Mutational analysis of a minibinder against Bifidobacterium Fic

The starting design is a 72-residue, three-helix minibinder that lies against a largely helical surface of the Bifidobacterium protein Fic (filamentation induced by cAMP). All structures and outcomes described here are computational estimates, and none has been measured.

Target sequence: MLGVSTKGDWDDWILFFCQDIEESCEDALLSVKRLVNVRQRYRSLLDEHRYSGLSVQTAMYLIGQPTVTASMLRRRFGKSPSAVQHALSRLVSVGILRAYPAGRGNLYIAPDIHKVLAAPLGAAIDVSAPLMCERGE

Starting binder: SAAELLNYLRSLVKNGMPDIALVSAKRLLKAVRAAGITSARARAFYSSLMEIREAAKEAVARAEADDDDDDD

Here is the predicted structure of the unmutated complex.
């Protein structure tokens, strides 16, 4: 536990470890900035169509949950089935959501957000990046 | 850099985008857990992410509670 020499060697090891983290953090930072850009684009798109209320609330919710069902949204927002279906129709019409038949109803996916969140945090990095590669949602 | 990422996430919470900060913090916490929390720096990074996650959760909850004000 010597101050100078031990701290120097420890700093070298920490810098090496942090350089691996720094690469993963740069990928993560880009991913976060892409989400910000998508959020802003969704806001602008909804403003252009003068959509508000539940449509906006749902679009913002998609940032953290890009795959939804009508049932999830009814539970989340406490709105009627018709209000939720109306909001979903609006989001599909402007391209924020895409509807997929799922037997019991539709599954709705935000492809732009899904693409950002499905991209590996550091999985394309050549390191065996268990530090930052947990993207198996 | 790690500091740059953490500061960016903190700014998202303060600048009205806590939803993005929350999802990002959750993803990063999951990744750090999978990689192992073995050094003081990794533990500090994890602790900072935990603080950001909790601040973002509170800010999301406040924004949802204030939905009626958005109609004005």
């Amino acid at each position: 536990m010597l101050g100078v020499s031990t701290k120097g060697d420890w700093d070298d090891w920490i810098l090496f470890f942090c350089q691996d983290i720094e690469e993963s953090c740069e990928d993560a930072l880009l991913s976060v900035k892409r989400l910000v850009n998508v959020r802003q684009r969704y806001r602008s798109l909804l403003d252009e169509h003068r959509y508000s209320g539940l449509s906006v609330q749902t679009a913002m919710y998609l940032i953290g949950q890009p795959t939804v069902t009508a049932s999830m949204l009814r539970r989340r927002f406490g709105k009627s089935p018709s209000a939720v279906q109306h909001a979903l129709s609006r989001l599909v019409s402007v391209g924020i959501l895409r509807a997929y038949p799922a037997g019991r109803g539709n599954l709705y996916i935000a492809p732009d957000i899904h693409k950002v969140l499905a991209a590996p945090l550091g999985a394309a990095i050549d390191v065996s990046a268990p530090l930052m590669c947990e993207r198996g949602e | 850099s790690a500091a740059e990422l953490l500061n960016y996430l903190r700014s998202l919470v303060k600048n009205g985008m806590p939803d993005i900060a929350l999802v990002s913090a959750k993803r990063l916490l999951k990744a750090v857990r999978a990689a192992g929390i073995t050094s003081a720096r990794a533990r500090a990074f994890y602790s900072s992410l935990m603080e950001i996650r909790e601040a973002a959760k509170e800010a999301v909850a406040r924004a949802e509670a204030d939905d009626d004000d958005d109609d004005d």

In binder helix 1, Leu5, Tyr8, Leu9 and Leu12 follow a nonpolar stripe on the target from Cys25 to Val36. Binder Gly16, Met17, Asp19 and Ile20 gather around target Arg39, and Arg27 of helix 2 reaches target Leu117, Ala119 and Leu121. Helix 3 sets Phe45 against target Cys25 and Glu64 against target Arg76. Each step mutates the reference, meaning the best design so far, and is compared with it.

Step 1 changes binder Tyr8, which rests on target Leu29, Val32 and Lys33, to Trp. The result is a large predicted loss. The binder can no longer be placed reliably, perhaps because the bulkier indole does not fit against the target helix.

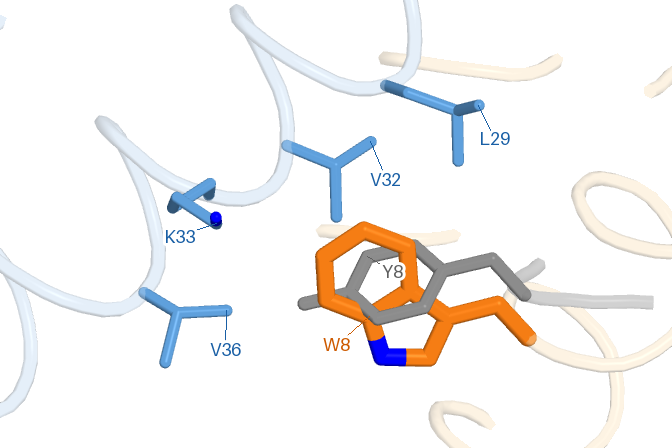
Tyr8 to Trp, with the old side chain in gray, the new one in orange, and target Leu29, Val32, Lys33 and Val36 in blue. Here and below, any dashes link polar atoms that lie close in one sampled model; the description keeps to bonds found in a majority of the models.

Step 2 changes binder Glu4, which touches target Leu29 near the like-charged Glu26, to Arg. This is predicted to be tolerated, without gain, and is not kept. Arg4 forms a salt bridge with Glu26 but approaches target Lys33, and as the pose shifts, binder Ala2 loses its backbone hydrogen bond to target Glu22. These effects may cancel.

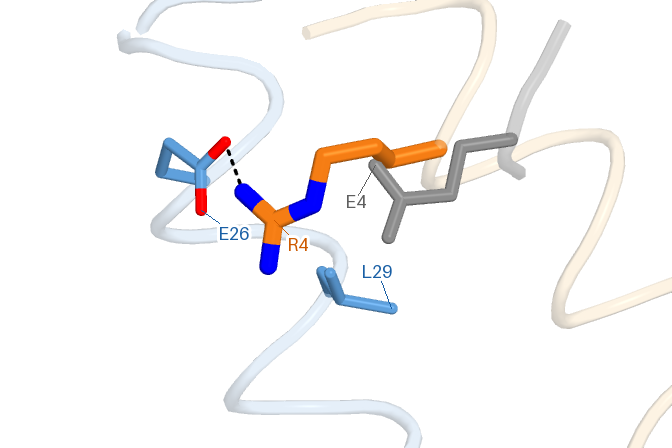
Glu4 to Arg, with target Glu26 and Leu29.

Step 3 changes Lys30, a helix 2 residue without lasting target contact, to Arg. The score is essentially unchanged and the reference stands. Arginine keeps the charge and likewise finds no steady partner.

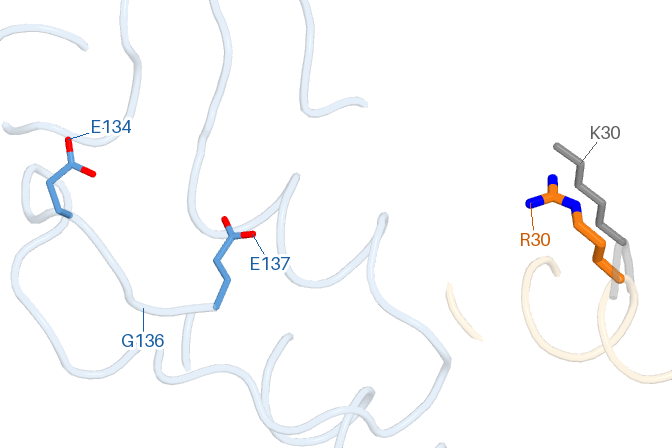
Lys30 to Arg, with target Glu134, Gly136 and Glu137.

Step 4 combines Leu5 to Gln, Leu12 to Phe, Ala31 to Gln and Ala35 to Lys. Leu5 covers target Cys25, Ala28 and Leu29, Leu12 meets Val36, Ala35 meets Pro130, and Ala31 has no regular partner. The variant is far inferior by the score and has no dependable pose. A polar amide on the nonpolar stripe may contribute, but no mutation is isolated.

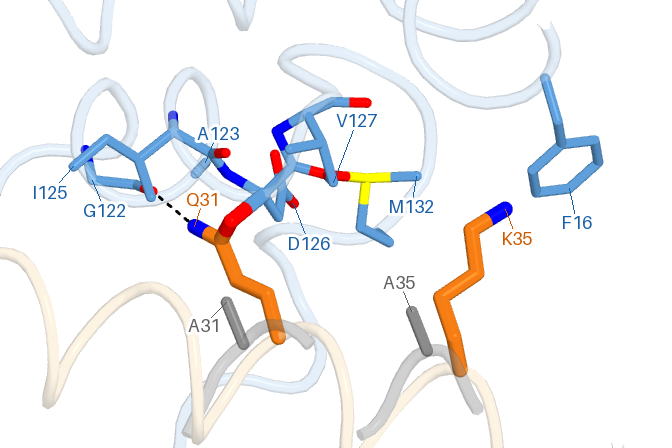
Ala35 to Lys and Ala31 to Gln, with target residues including Phe16, Ile125 and Met132.

Step 5 changes Gly36, in a binder loop that does not engage the target, to Ala. There is neither predicted gain nor loss. The added methyl group makes no stable contact, and Gly36 stays.

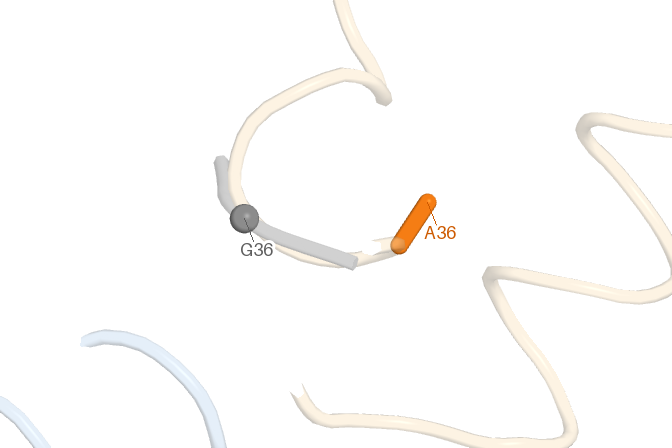
Gly36 to Ala, with the old binder laid onto the new pose and no target residue near enough to draw.

Step 6 changes binder Val32, which has no steady contact from its place in helix 2, to Ile. The variant scores level with the reference and is set aside. Ile32 reaches target Phe17, apparently to little effect.

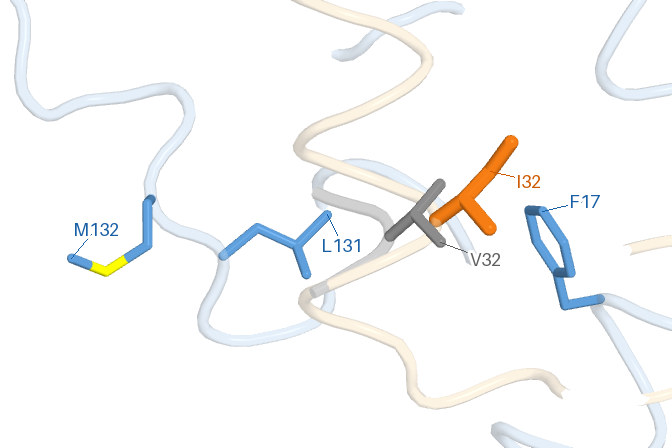
Binder Val32 to Ile, with target Phe17, Leu131 and Met132.

Step 7 combines Leu5 to Ile, Leu12 to Tyr, Asp19 to Asn and Glu64 to Asp. The leucines lie on the nonpolar stripe, while Asp19 and Glu64 form salt bridges with target Arg39 and Arg76, respectively. The set is predicted to be strongly damaging, and no clear binding mode emerges. Even mostly conservative changes may add up when they disturb several parts of an interface.

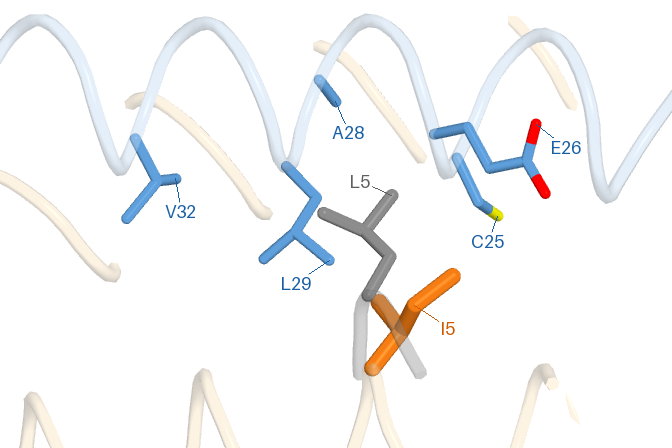
Leu5 to Ile, with target Cys25, Glu26, Ala28, Leu29 and Val32.

Step 8 changes the unengaged binder Val32 to Leu. The prediction is neutral, so valine remains. Leu32 finds no lasting contact, and a new one between binder Phe45 and target Ile21 brings no evident benefit.

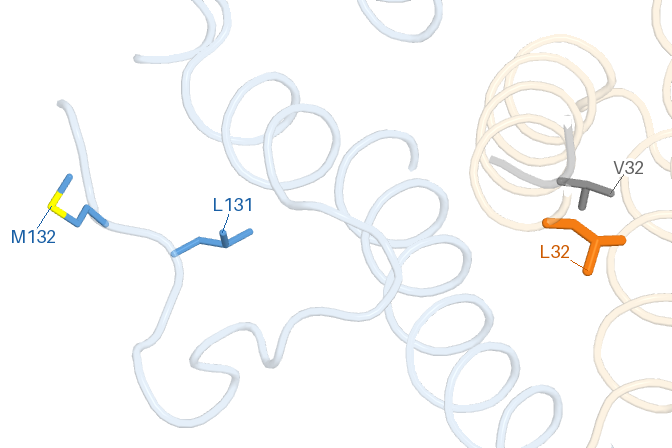
Binder Val32 to Leu, with target Leu131 and Met132.

Step 9 combines Ala2 to Pro, Leu5 to Gly, Ile20 to Leu and Val23 to Pro. The Ala2 backbone bonds to target Glu22, Leu5 sits on the stripe, Ile20 contacts target Leu35, Val36 and Arg39, and Val23 covers target Gly64. A large predicted loss follows, with no reliable placement. Proline lacks a backbone amide hydrogen and glycine is very flexible, so weakened helices are a plausible cause.

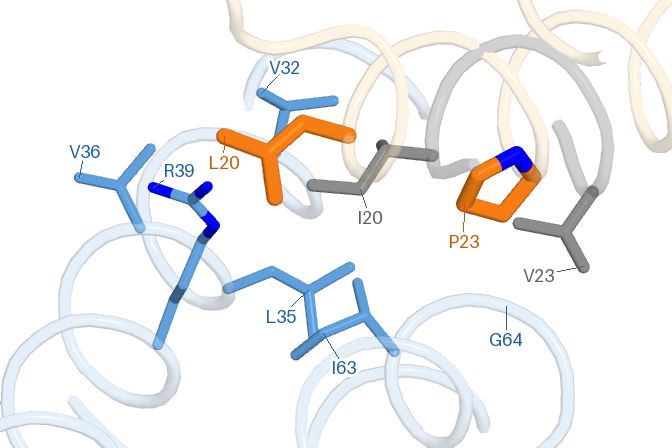
Ile20 to Leu and Val23 to Pro, with target Val32, Leu35, Val36, Arg39, Ile63 and Gly64.

Step 10 changes Arg41, a helix 3 residue with no persistent target contact, to Glu. The charge reversal is predicted to be tolerated but is not retained. Glu41 is equally unengaged, and the Ala2 bond to target Glu22 disappears at no apparent cost.

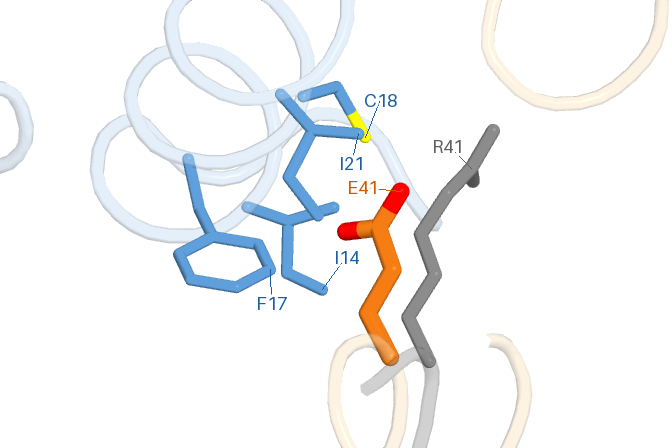
Arg41 to Glu, with target Ile14, Phe17, Cys18 and Ile21.

Step 11 combines Arg27 to Gly, Leu28 to Met, Lys30 to Asn and Arg41 to Trp. Arg27 bonds to the backbone of target Leu117 and Ala119 and leans on Leu117 and Leu121. Leu28 grazes target Ala28, and the other two lack steady partners. The score hardly moves, leaving the reference in place. In a shifted pose, the Arg27 contacts and the Ala2 bond vanish, Met28 remains marginal, Trp41 meets target Ile21 and Glu22, and Phe45 gains Ile21. Either the new packing compensates or Arg27 matters less than its contacts suggest.

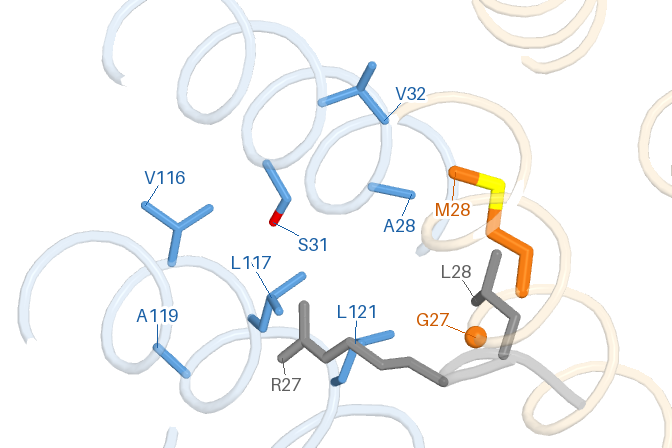
Arg27 to Gly and Leu28 to Met, with target residues including Ala28, Leu117, Ala119 and Leu121.

Step 12 combines Leu5 to Ile, Ala34 to Trp, Ser39 to Met and Arg41 to Met. Only Leu5, on the stripe, is well engaged, although Ala34 brushes target Pro130. By the score the variant is much inferior, and its position is uncertain. Beta-branched Ile5, shared with step 7, may fit poorly, but it is never tested alone.

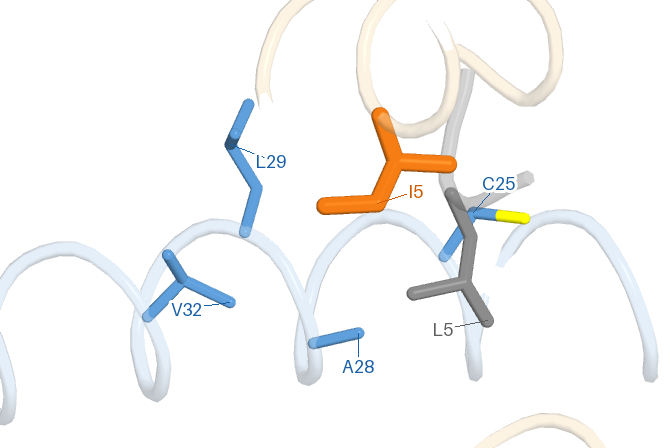
Leu5 to Ile, with target Cys25, Ala28, Leu29 and Val32.

Step 13 changes the unengaged binder Arg41 to Trp by itself. The result is a predicted tie, and the mutation is dropped. Trp41 lies against target Ile21, while the pose shifts and the Ala2 bond is lost. Extra packing here seems to offer little overall.

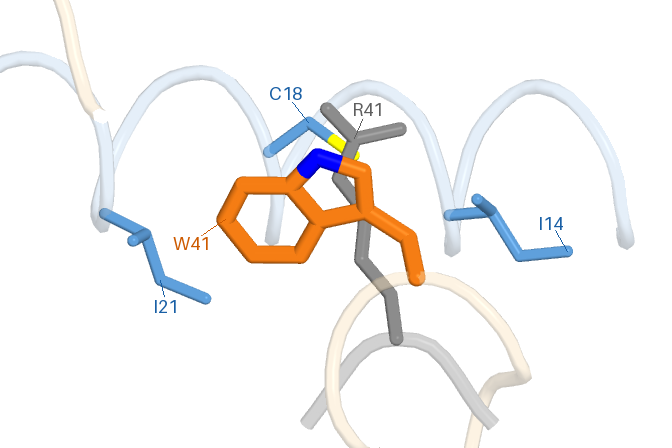
Arg41 to Trp, with target Ile14, Cys18 and Ile21.

Step 14 changes Asp19, the helix 2 residue that forms a salt bridge with target Arg39, to Gln. This gives a large predicted gain and becomes the reference. Gln19 gives up the salt bridge and settles against target Met60 and Ile63. The longer, neutral side chain probably suits this nonpolar patch better than a short carboxylate, which is costly to shield from water.

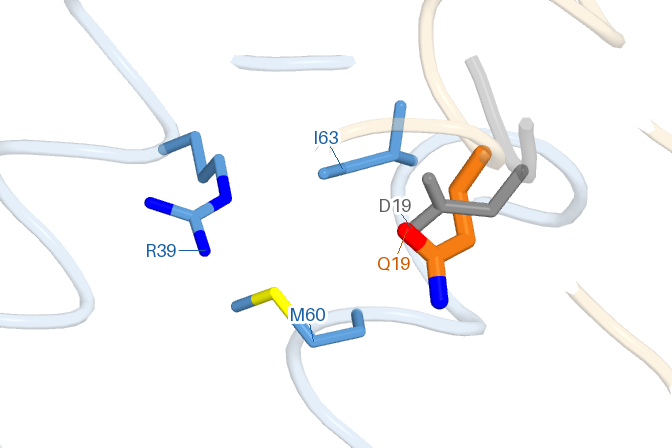
Asp19 to Gln, with target Arg39, Met60 and Ile63.

Step 15 combines Glu4 to Arg, Leu5 to Ala, Ser24 to Thr and Ala34 to Ile. In the new reference, Glu4 touches target Leu29, Leu5 covers Cys25, Ala28 and Leu29, Ser24 skims target Val32 and Leu35, and Ala34 has no steady contact. The variant is superior by the score, and all four mutations are carried forward.

Arg4 only grazes target Glu26 and Leu29, Ala5 keeps Cys25, Thr24 rests on target Val32, and Ile34 stays unengaged. Binder Ser1 gains hydrogen bonds to target Glu22 and Glu26. Binder Leu12 moves from target Val36 to Val32, from which Leu9 withdraws, and Tyr8 loses target Lys33. A small, helix-favoring alanine may let helix 1 reseat while threonine adds packing, although the credit cannot be divided.

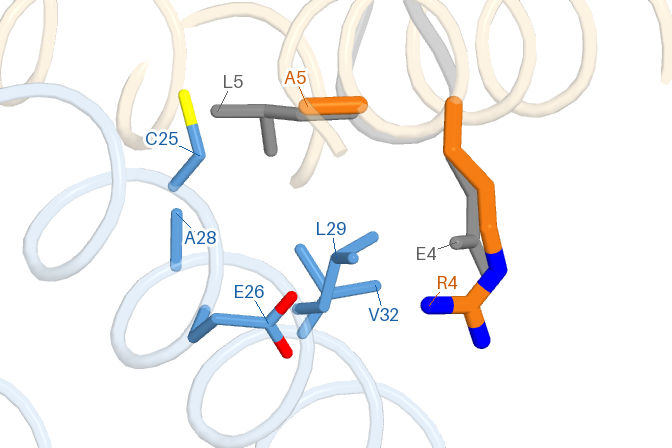
Leu5 to Ala and Glu4 to Arg, with target Cys25, Glu26, Ala28, Leu29 and Val32.

Step 16 changes binder Arg41, still without a steady partner, to Lys. The two designs score alike and the reference is kept. Lys41 makes no lasting contact either, and the Ser1 bond to target Glu26 is lost without evident penalty.

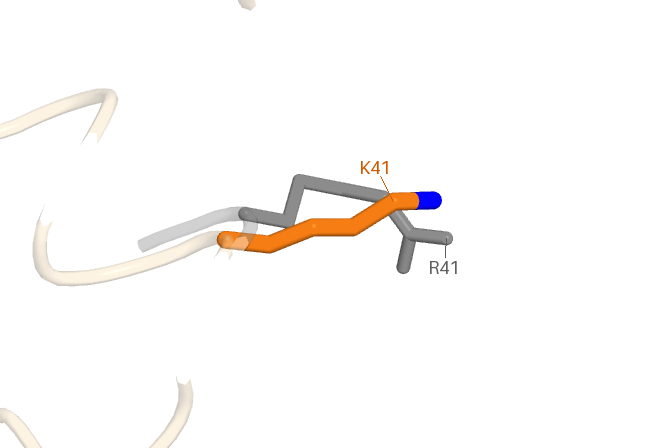
Arg41 to Lys, with no target residue near enough to draw.

Step 17 combines Leu9 to Ser, Gln19 to Tyr, Arg27 to Glu and Phe45 to Tyr. Leu9 lightly touches target Val32, Gln19 lies on Met60 and Ile63, and Phe45 on Ile21 and Cys25. Arg27 bonds to target Ser31 and the Ala119 backbone while resting on Leu117 and Leu121. The combination is predicted to be severely damaging and yields no trustworthy pose. Crowding at position 19 or added polarity against nonpolar surfaces could be responsible.

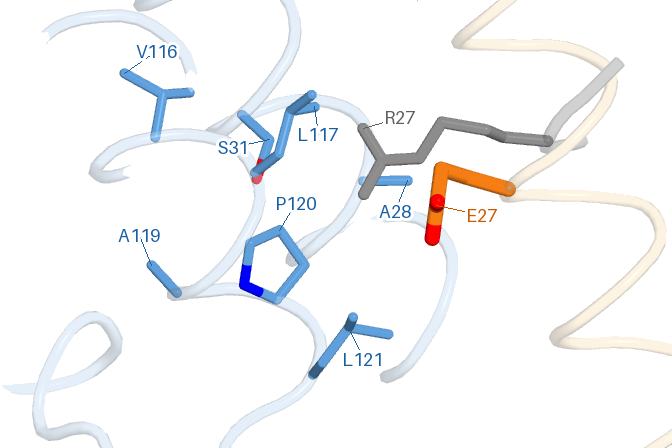
Arg27 to Glu, with target residues including Ser31, Leu117, Ala119 and Leu121.

Step 18 combines Leu9 to Arg, Leu12 to Ile, Glu64 to Gln and Asp67 to Leu. Both leucines adjoin target Val32, and Asp67 touches target Gln57. Glu64 pairs with target Arg76, lies on Phe77 and makes a backbone hydrogen bond to Gln57. The predicted loss is large, and the binding mode is unresolved. A charge beside the stripe and removal of the salt bridge are both possible causes.

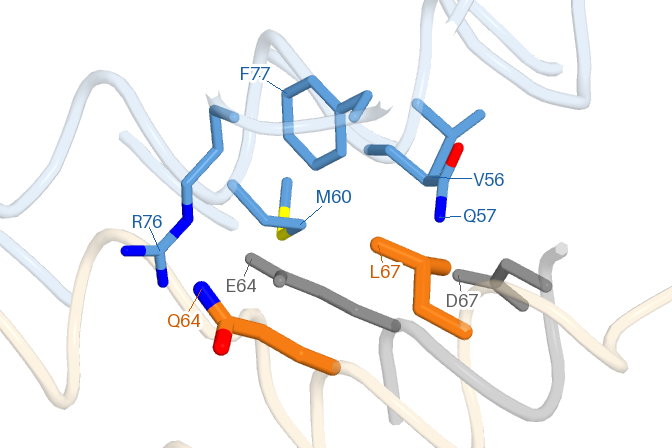
Glu64 to Gln and Asp67 to Leu, laid onto the earlier design's pose, with target Val56, Gln57, Met60, Arg76 and Phe77.

Step 19 changes only binder Glu64, the partner of target Arg76, to Lys. The variant is far inferior by the score and is discarded. Lys64 keeps the Gln57 and Phe77 contacts but puts a positive charge against Arg76, so the exchange of attraction for repulsion is the likely cause.

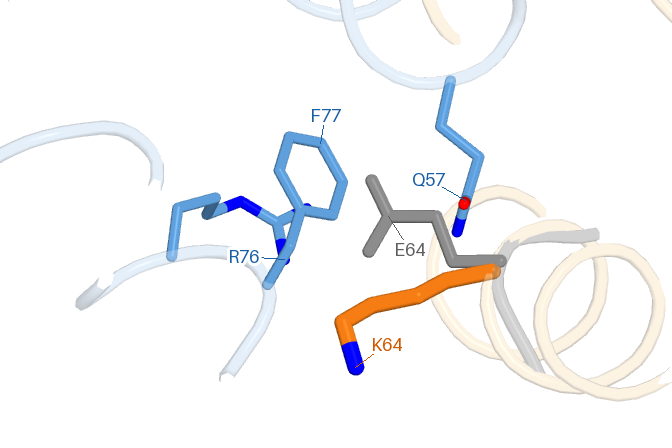
Glu64 to Lys, with target Gln57, Arg76 and Phe77.

The best design is that of step 15, far superior to the start by the score and with a confidently predicted interface. It carries Glu4 to Arg, Leu5 to Ala, Asp19 to Gln, Ser24 to Thr and Ala34 to Ile.

Final binder: SAARALNYLRSLVKNGMPQIALVTAKRLLKAVRIAGITSARARAFYSSLMEIREAAKEAVARAEADDDDDDD

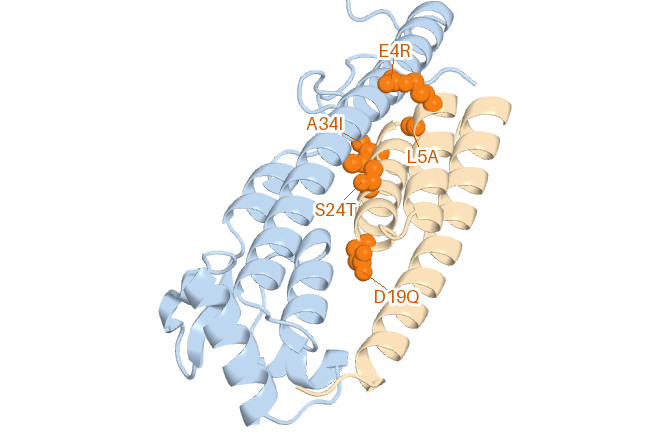
The final complex, with the target in pale blue, the binder in pale orange and side chains that differ from the start as orange spheres.

The predictions favor a binder that covers the target's stripe from Cys25 to Val36 with largely nonpolar side chains, here Ala5, Tyr8, Leu12, Met17, Ile20, Thr24, Leu28 and Phe45. Single mutations give the clearest preferences: glutamine over aspartate at position 19, against target Met60 and Ile63; an acid over a base at 64, facing target Arg76; and tyrosine over tryptophan at 8. Alanine at 5 and threonine at 24 are supported only as part of a group. Binder positions 30, 32, 36 and 41 appear indifferent to the substitutions tried, and Arg27, despite its contacts, can be lost in at least one combination. The predictions argue against Trp8 and Lys64 and, less directly, against helix breakers within the contact helices and strongly polar or charged groups on the nonpolar stripe.